# Editing a nanobody against a putative Bacteroidota toxin

The starting design was a 114-residue nanobody, modelled with its CDRs and part of its framework lying across strands and a helical region of the target, a putative toxin component of a Bacteroidota toxin-antitoxin system. Nothing here was measured: structures and binding effects are all computational predictions.

Target: MLRWYIICKENDWQSFSVLKQQLPGTDYVGNDLYVFNTLGNKYRLIARIFFNPRTIFVKFIGTHADYDRVRLSDL

Starting nanobody: QVQLVETGGGLVQPGGSLRLSCTASGFTISTQWMTWYRQAPGKQRELVAVINSRGDDTNYTDSVRGRFTISRDNTKNMVYLQMNSLKPEDTAVYYCNVLLGYSWGQGTQVTVSS

A model of the two together, with the target as the first chain:
């Protein structure tokens, strides 16, 4: 978690491909939402991310079981 | 060994339909969000659709919304993509994968041409 936060804070990504180079455990899931594996794949984090200027809104953090209840349309 | 095998691709006329299937082996998909991606020649692989582990929430890239439907059958360990109203710009190799997965199959070719 802290490593994810530091990488996000210290970087101004211009695109998803740049973001993925720095955070390889990332996928896009539509509607500007991105999913991350964090802390050795124990947690999933979902954030809405805009590029230029880079803006990040954390929408969900949870275990794999917790994220099973997430609805992307509600974020 | 984790494997994903995509089938159901082919040549179809614009306006036609195809149903793609993805068979997973070496793991159960029942706890996994599953995705379809596509890659046209000379382009990067792009998201097409995503479905949660239960199958009750989905999302799509804008260019396919309303035309494509992702679904799953956890008892058969399979994921599907129903593609309706196909357009030439849908021509690509289609891949399924686990969300955040790194094991890619060979994909299945979809060609939409008059």
């Amino acid at each position: 978690m802290l490593r994810w936060y530091i990488i996000c804070k210290e970087n101004d990504w211009q695109s998803f491909s740049v973001l993925k180079q720095q955070l390889p455990g990332t996928d896009y899931v539509g509607n500007d939402l991105y999913v991350f594996n964090t802390l050795g794949n124990k947690y999933r984090l979902i954030a809405r991310i805009f590029f230029n200027p880079r803006t990040i809104f954390v929408k969900f953090i949870g275990t794999h079981a917790d994220y099973d209840r997430v609805r992307l349309s509600d974020l | 060994q984790v494997q994903l095998v995509e089938t159901g691709g082919g040549l179809v006329q614009p306006g036609g339909s195809l149903r793609l299937s993805c068979t997973a082996s070496g793991f159960t998909i029942s706890t996994q969000w599953m995705t379809w991606y596509r890659q046209a020649p000379g382009k990067q692989r792009e998201l097409v659709a995503v479905i949660n582990s239960r199958g009750d929430d989905t999302n799509y890239t804008d260019s396919v919304r309303g035309r494509f439907t992702i679904s799953r059958d956890n008892t058969k360990n399979m994921v599907y993509l129903q593609m309706n109203s196909l357009k030439p710009e849908d021509t690509a190799v289609y891949y399924c994968n686990v969300l955040l997965g790194y094991s890619w199959g060979q994909g299945t070719q979809v060609t939409v041409s008059s």

Numbering runs sequentially along each chain, without an antibody scheme. On the strand side, the binder's CDR3 leucines and several framework residues met the target around Asp27 and Val29. On the helical side, CDR1 and CDR2 reached the target's Tyr67, Asp68, Arg71 and Leu72. Each mutant was built on and compared with the best design so far, called the reference. Edited positions always belong to the binder.

## Q32R + R54P + L99R

In CDR1, Gln32 had no steady contact. CDR2's Arg54 formed a salt bridge with the target's Asp68, and CDR3's Leu99 rested against its Asp27, Val29 and Val35. The mutant ranked worse. It yielded no reliable pose, so the cause is uncertain, although proline would have removed a salt bridge and constrained the loop.

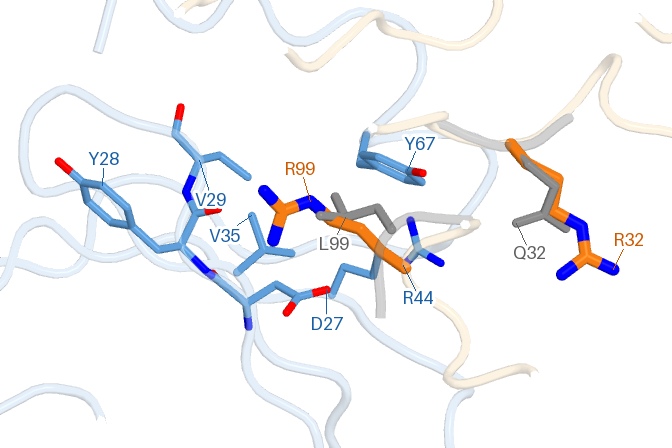
L99R and Q32R overlaid on the earlier pose near target Asp27, Val29 and Val35, with old side chains gray, new ones orange and target residues blue. Only one of the repeated predictions is pictured each time, with dashes for its possible hydrogen bonds; the text counts only contacts that most of the models share.

## Q32R + W33R + L99R

This mutant paired the same two arginine edits with replacement of CDR1's Trp33, which lay against the target's Tyr67 and Leu72. It ranked far better and became the reference.

Arg32 formed a salt bridge with target Asp68. Arg33 still packed against Tyr67 and Leu72, and hydrogen-bonded to the backbone of Tyr67 and Val70. Arg99 paired with target Asp27 and bonded to Asn37 and the Gly25 backbone, despite the like charge of Arg44 nearby. The binder's Asn52 and Ser53 gained bonds to the helical backbone, while its Tyr37 lost one to Asp27. Arginine's mix of a long stem and a hydrogen-donating tip plausibly suited these sites, but this comparison could not divide the credit.

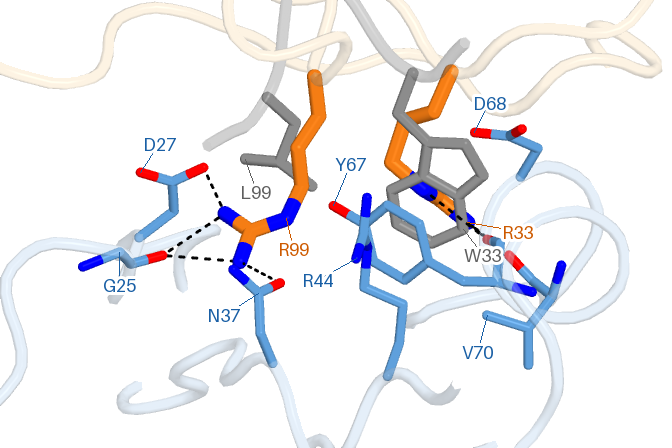
L99R and W33R with target Gly25, Asp27, Asn37, Arg44, Tyr67, Asp68 and Val70.

## D57N

Asp57 in CDR2 made a salt bridge with the target's Arg71 and hydrogen bonds to Ser73 and the backbone of Leu72 and Ser73. The edit was predicted to diminish binding sharply. No dependable pose emerged. Since asparagine has nearly the same shape, the negative charge probably mattered.

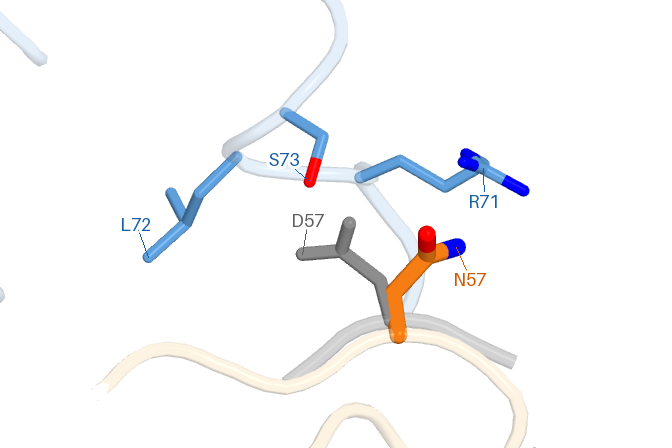
D57N overlaid on the earlier pose beside target Arg71, Leu72 and Ser73.

## N59H

CDR2's Asn59 hydrogen-bonded to the target's Asn31 and Val29 backbone. Histidine was computed to be strongly unfavorable. It kept the Val29 bond, reached the backbone of target Ser73 and leaned on Asn31 and Leu72. However, the binder's Leu47 lost its packing with Tyr28, and Arg99 its packing with Arg44. The ring may have been too bulky for this spot.

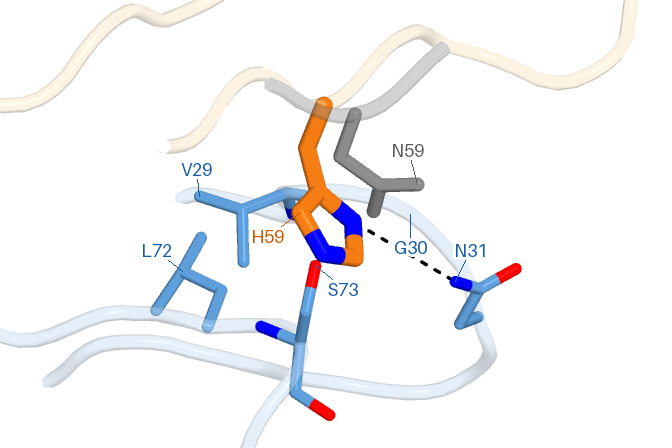
N59H among target Val29, Asn31, Leu72 and Ser73.

## T31N

Thr31 in CDR1 only grazed the target's Asp68. The edit was predicted to be neutral, and the reference stayed. Asparagine made equally little contact, as fits a peripheral position, and a new bond from the binder's Arg99 backbone to target Arg44 brought no evident gain.

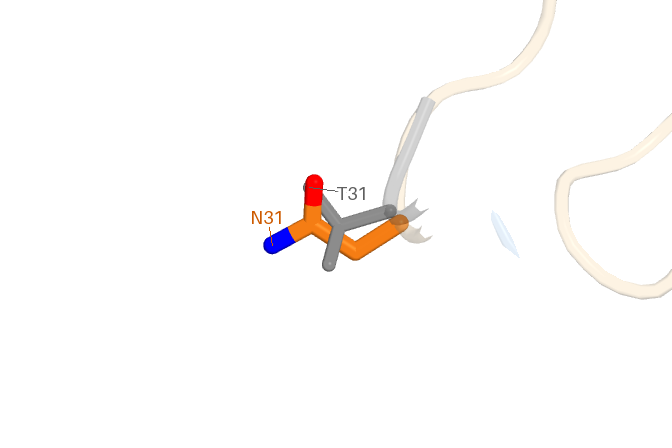
T31N, with no target residue close enough to draw.

## D57Q

Glutamine replaced the aspartate that engaged the target's Arg71, Leu72 and Ser73. This mutant was far inferior by the score and could not be placed with confidence. A longer amide apparently did not make up for the missing charge.

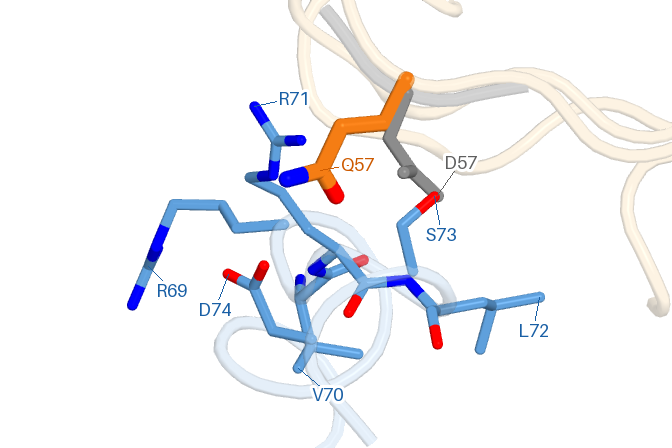
D57Q overlaid on the earlier pose near target Arg71, Leu72 and Ser73.

## N59G

This edit removed the Asn59 side chain, which bonded to the target's Val29 and Asn31. It was predicted to boost binding, and the mutant became the reference.

Glycine hardly touched the target, but its neighbors rearranged. The binder's Val50 now packed against Val29, Asp57 against Leu72, and Leu47 against Asp27 instead of Tyr28, while Ser53 lost its packing with Asp68. Removing bulk may have let the surfaces settle together, outweighing the lost hydrogen bonds.

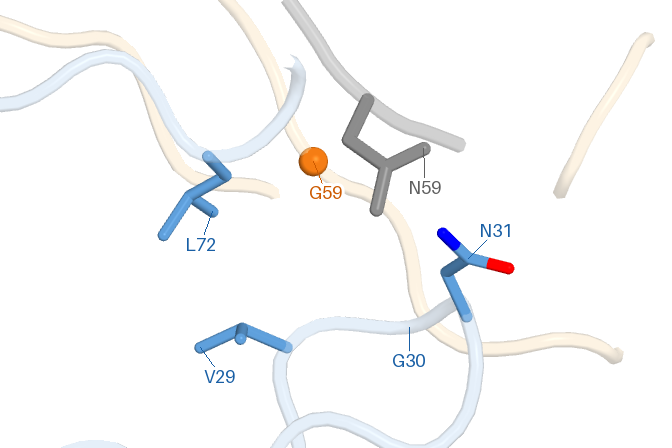
N59G near target Val29, Gly30, Asn31 and Leu72.

## R99L

Arg99 reverted to the starting leucine. The arginine had paired with target Asp27, bonded to Asn37 and the Gly25 and Val35 backbone, and lain against Val35, Arg44 and Tyr67. The mutant ranked far worse. Leucine retained only a bond from its backbone to Arg44. This isolated one of the earlier arginine edits and suggested that its polar network was a major contribution.

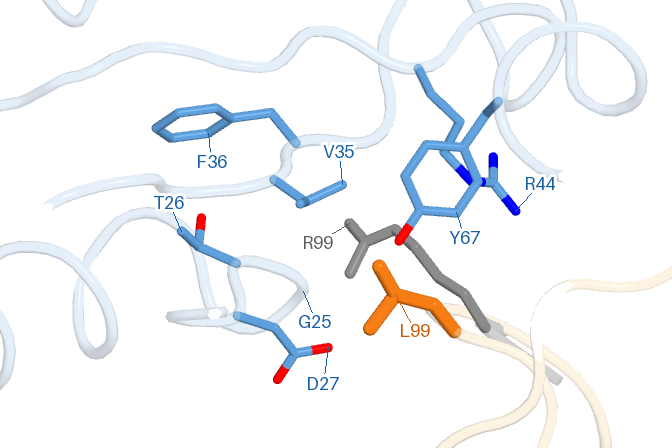
R99L with target Gly25, Asp27, Val35, Arg44 and Tyr67.

## N52Y

Asn52 in CDR2 hydrogen-bonded to the backbone of the target's Arg69. Tyrosine was predicted to be highly deleterious. Without a trustworthy pose the reason is a guess, but a large ring probably could not fit where a short amide had reached the backbone.

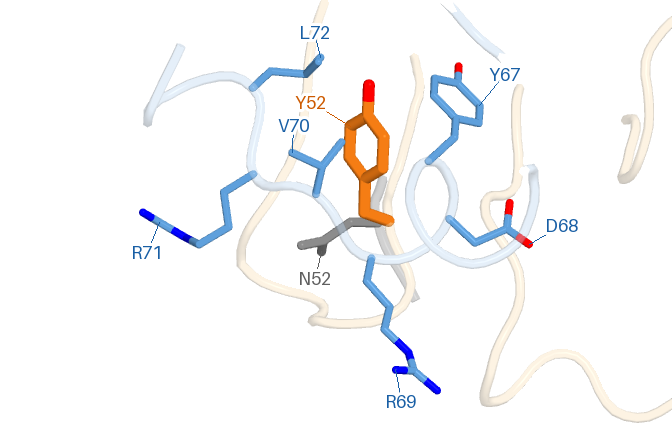
N52Y overlaid on the earlier pose near target Asp68, Arg69 and Val70.

## G59I

Gly59 had only brushed the target's Val29 and Leu72. With isoleucine there, the mutant was inferior by the score. The new side chain packed against target Gly30, Asn31 and Leu72, and some contacts returned elsewhere, but the binder lost Leu47's contact with Asp27, Asp57's packing with Leu72 and Asp62's bond to Tyr28. As with histidine, bulk seemed to add local contacts at the expense of the surrounding fit.

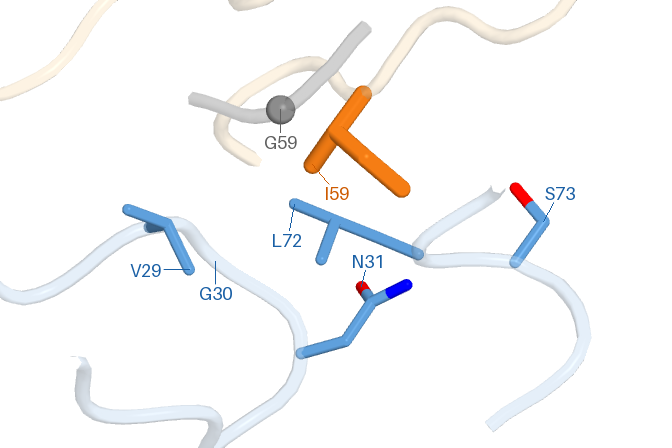
G59I beside target Gly30, Asn31 and Leu72.

## L100D

Leu100 in CDR3 rested against the target's Asn37. Aspartate was computed to be favorable and was carried into the reference. It hydrogen-bonded to target Asn37 and Asn41 and formed a salt bridge with Arg44. A carboxylate likely suited this polar patch better than leucine, and may also have eased the repulsion between Arg44 and the binder's Arg99.

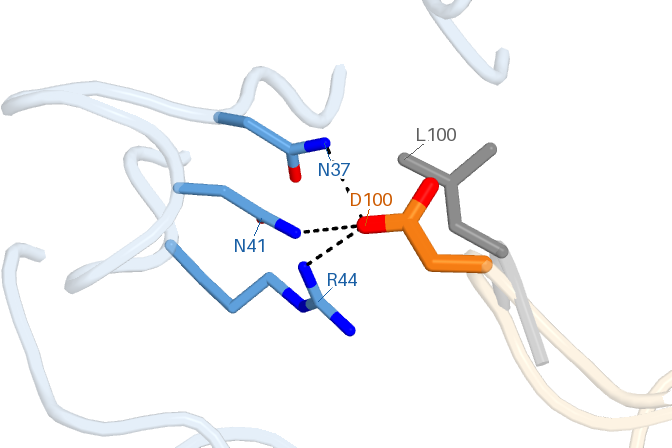
L100D with target Asn37, Asn41 and Arg44.

## R33I

Arg33 lay along the target's Tyr67 and Asp68 and bonded to the backbone of Tyr67 and Val70. Isoleucine was predicted to diminish binding greatly, and no convincing pose was found. A short, branched hydrocarbon has neither arginine's reach nor its donors, which probably explains the loss.

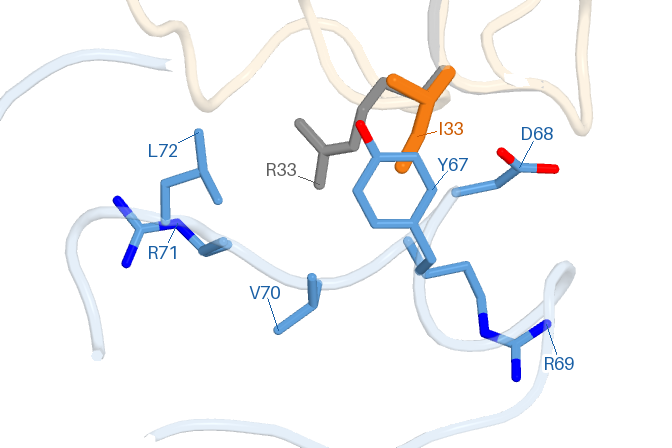
R33I overlaid on the earlier pose near target Tyr67, Asp68 and Val70.

## D57F

Asp57 now packed against the target's Arg71 and Leu72 as well as making its salt bridge and hydrogen bonds. The phenylalanine mutant ranked far worse. Like both amides, it gave no reliable pose, pointing again to a need for the carboxylate.

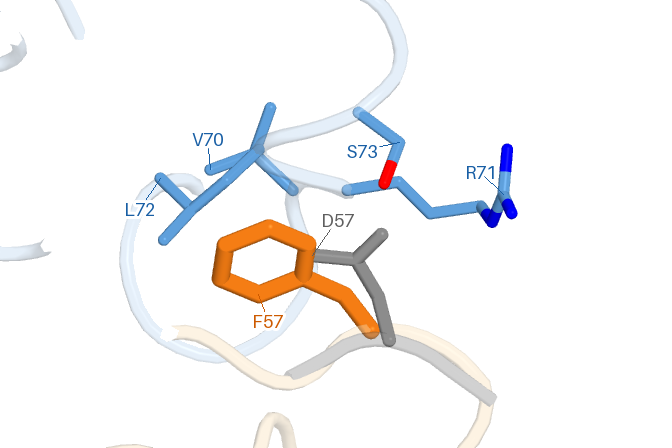
D57F overlaid on the earlier pose near target Arg71, Leu72 and Ser73.

## R99L alongside Asp100

The reversion was repeated with Asp100 present, and with Arg99 still tied to the target's Gly25, Asp27, Val35 and Asn37. It was computed to be very unfavorable. This time leucine packed against target Asn37, Arg44 and Tyr67, and the binder's Tyr37 regained its bond to Asp27. Those contacts apparently could not replace the salt bridge and hydrogen bonds.

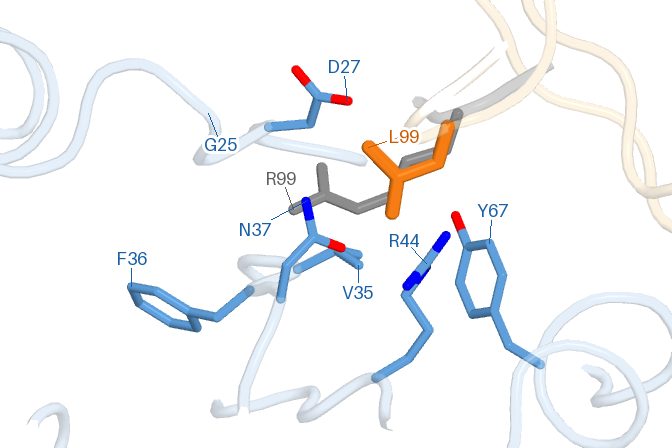
R99L with target Gly25, Asp27, Asn37, Arg44 and Tyr67.

## R99N

Asparagine took the place of the arginine that reached across to the target's Asp27. The edit was predicted to be deleterious. Asn99 bonded instead to target Arg44, Asp68 and the His64 backbone. The binder's Tyr37 picked up Asp27, while Asp100 lost its bond to Asn37. Polarity alone seemed insufficient without arginine's length and charge.

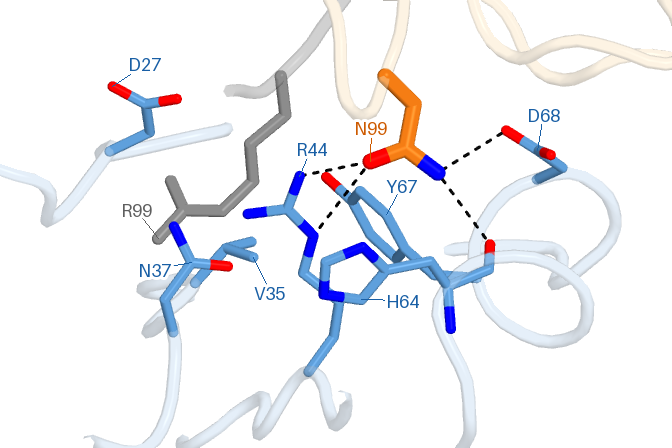
R99N with target Asp27, Arg44, His64, Tyr67 and Asp68.

## R32E + N52E + S53A

The binder's Arg32 paired with target Asp68, Asn52 bonded to the Arg69 backbone, and Ser53 to the Asp68 backbone. Changing all three made the mutant far inferior by the score, with no credible pose. Placing glutamates near Asp68 could have caused repulsion, but no single edit could be blamed.

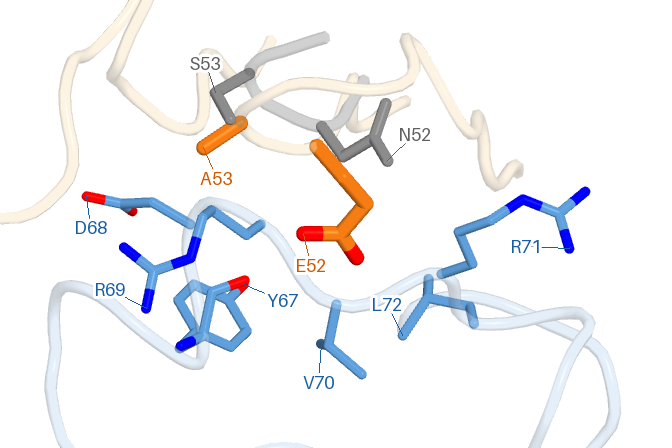
N52E and S53A overlaid on the earlier pose near target Asp68 and Arg69.

## V50F

Val50 in CDR2 packed against the target's Val29. The phenylalanine mutant ranked worse. The ring kept that contact and reached target Leu72, but the binder's Asp57 lost both its Leu72 packing and its salt bridge to Arg71. The added bulk probably displaced a more valuable interaction.

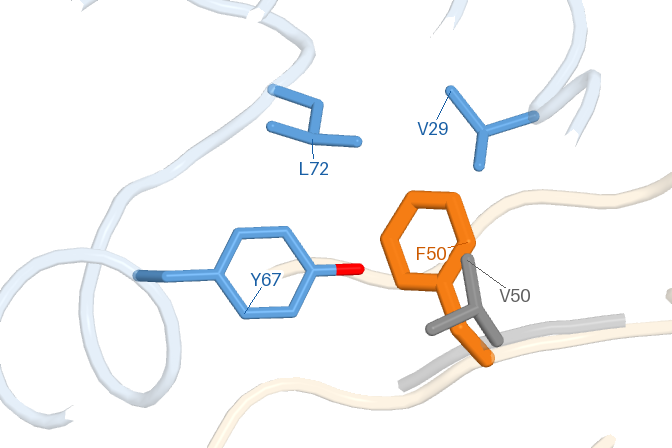
V50F with target Val29, Tyr67 and Leu72.

## The best design and what the target wants

The best design carried Q32R + W33R + N59G + L99R + L100D. It ranked far better than the start, and its interface was predicted with confidence.

Final nanobody: QVQLVETGGGLVQPGGSLRLSCTASGFTISTRRMTWYRQAPGKQRELVAVINSRGDDTGYTDSVRGRFTISRDNTKNMVYLQMNSLKPEDTAVYYCNVRDGYSWGQGTQVTVSS

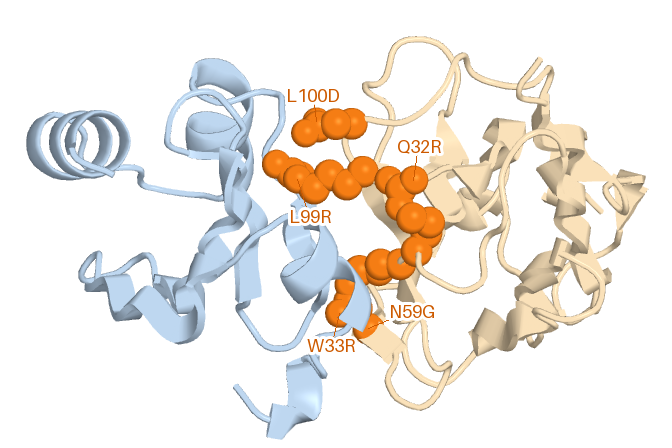
The final complex, with the target pale blue, the binder pale orange and side chains that differ from the start as orange spheres.

On the target's strands, the predictions favor a pair of opposite charges in CDR3: arginine at binder position 99 for Asp27 and nearby backbone, and aspartate at 100 for Arg44, Asn37 and Asn41. Leucine ranked worse at both.

On the helical side, they favor arginine at binder position 33 to reach the Tyr67 and Val70 backbone, and aspartate at 57 for Arg71 and Ser73. The binder's compact Asn52 and its Ser53 supplied further backbone bonds. Its Arg32 paired with target Asp68, although neither Arg32 nor Ser53 was edited alone.

Between these regions, near the target's Val29 and Leu72, the predictions favor small residues: valine at binder position 50 and glycine at 59. They argue against bulk at 50, 52 and 59, against losing the charges at 33, 57 and 99, and against adding contacts that disturb the salt bridges on either side.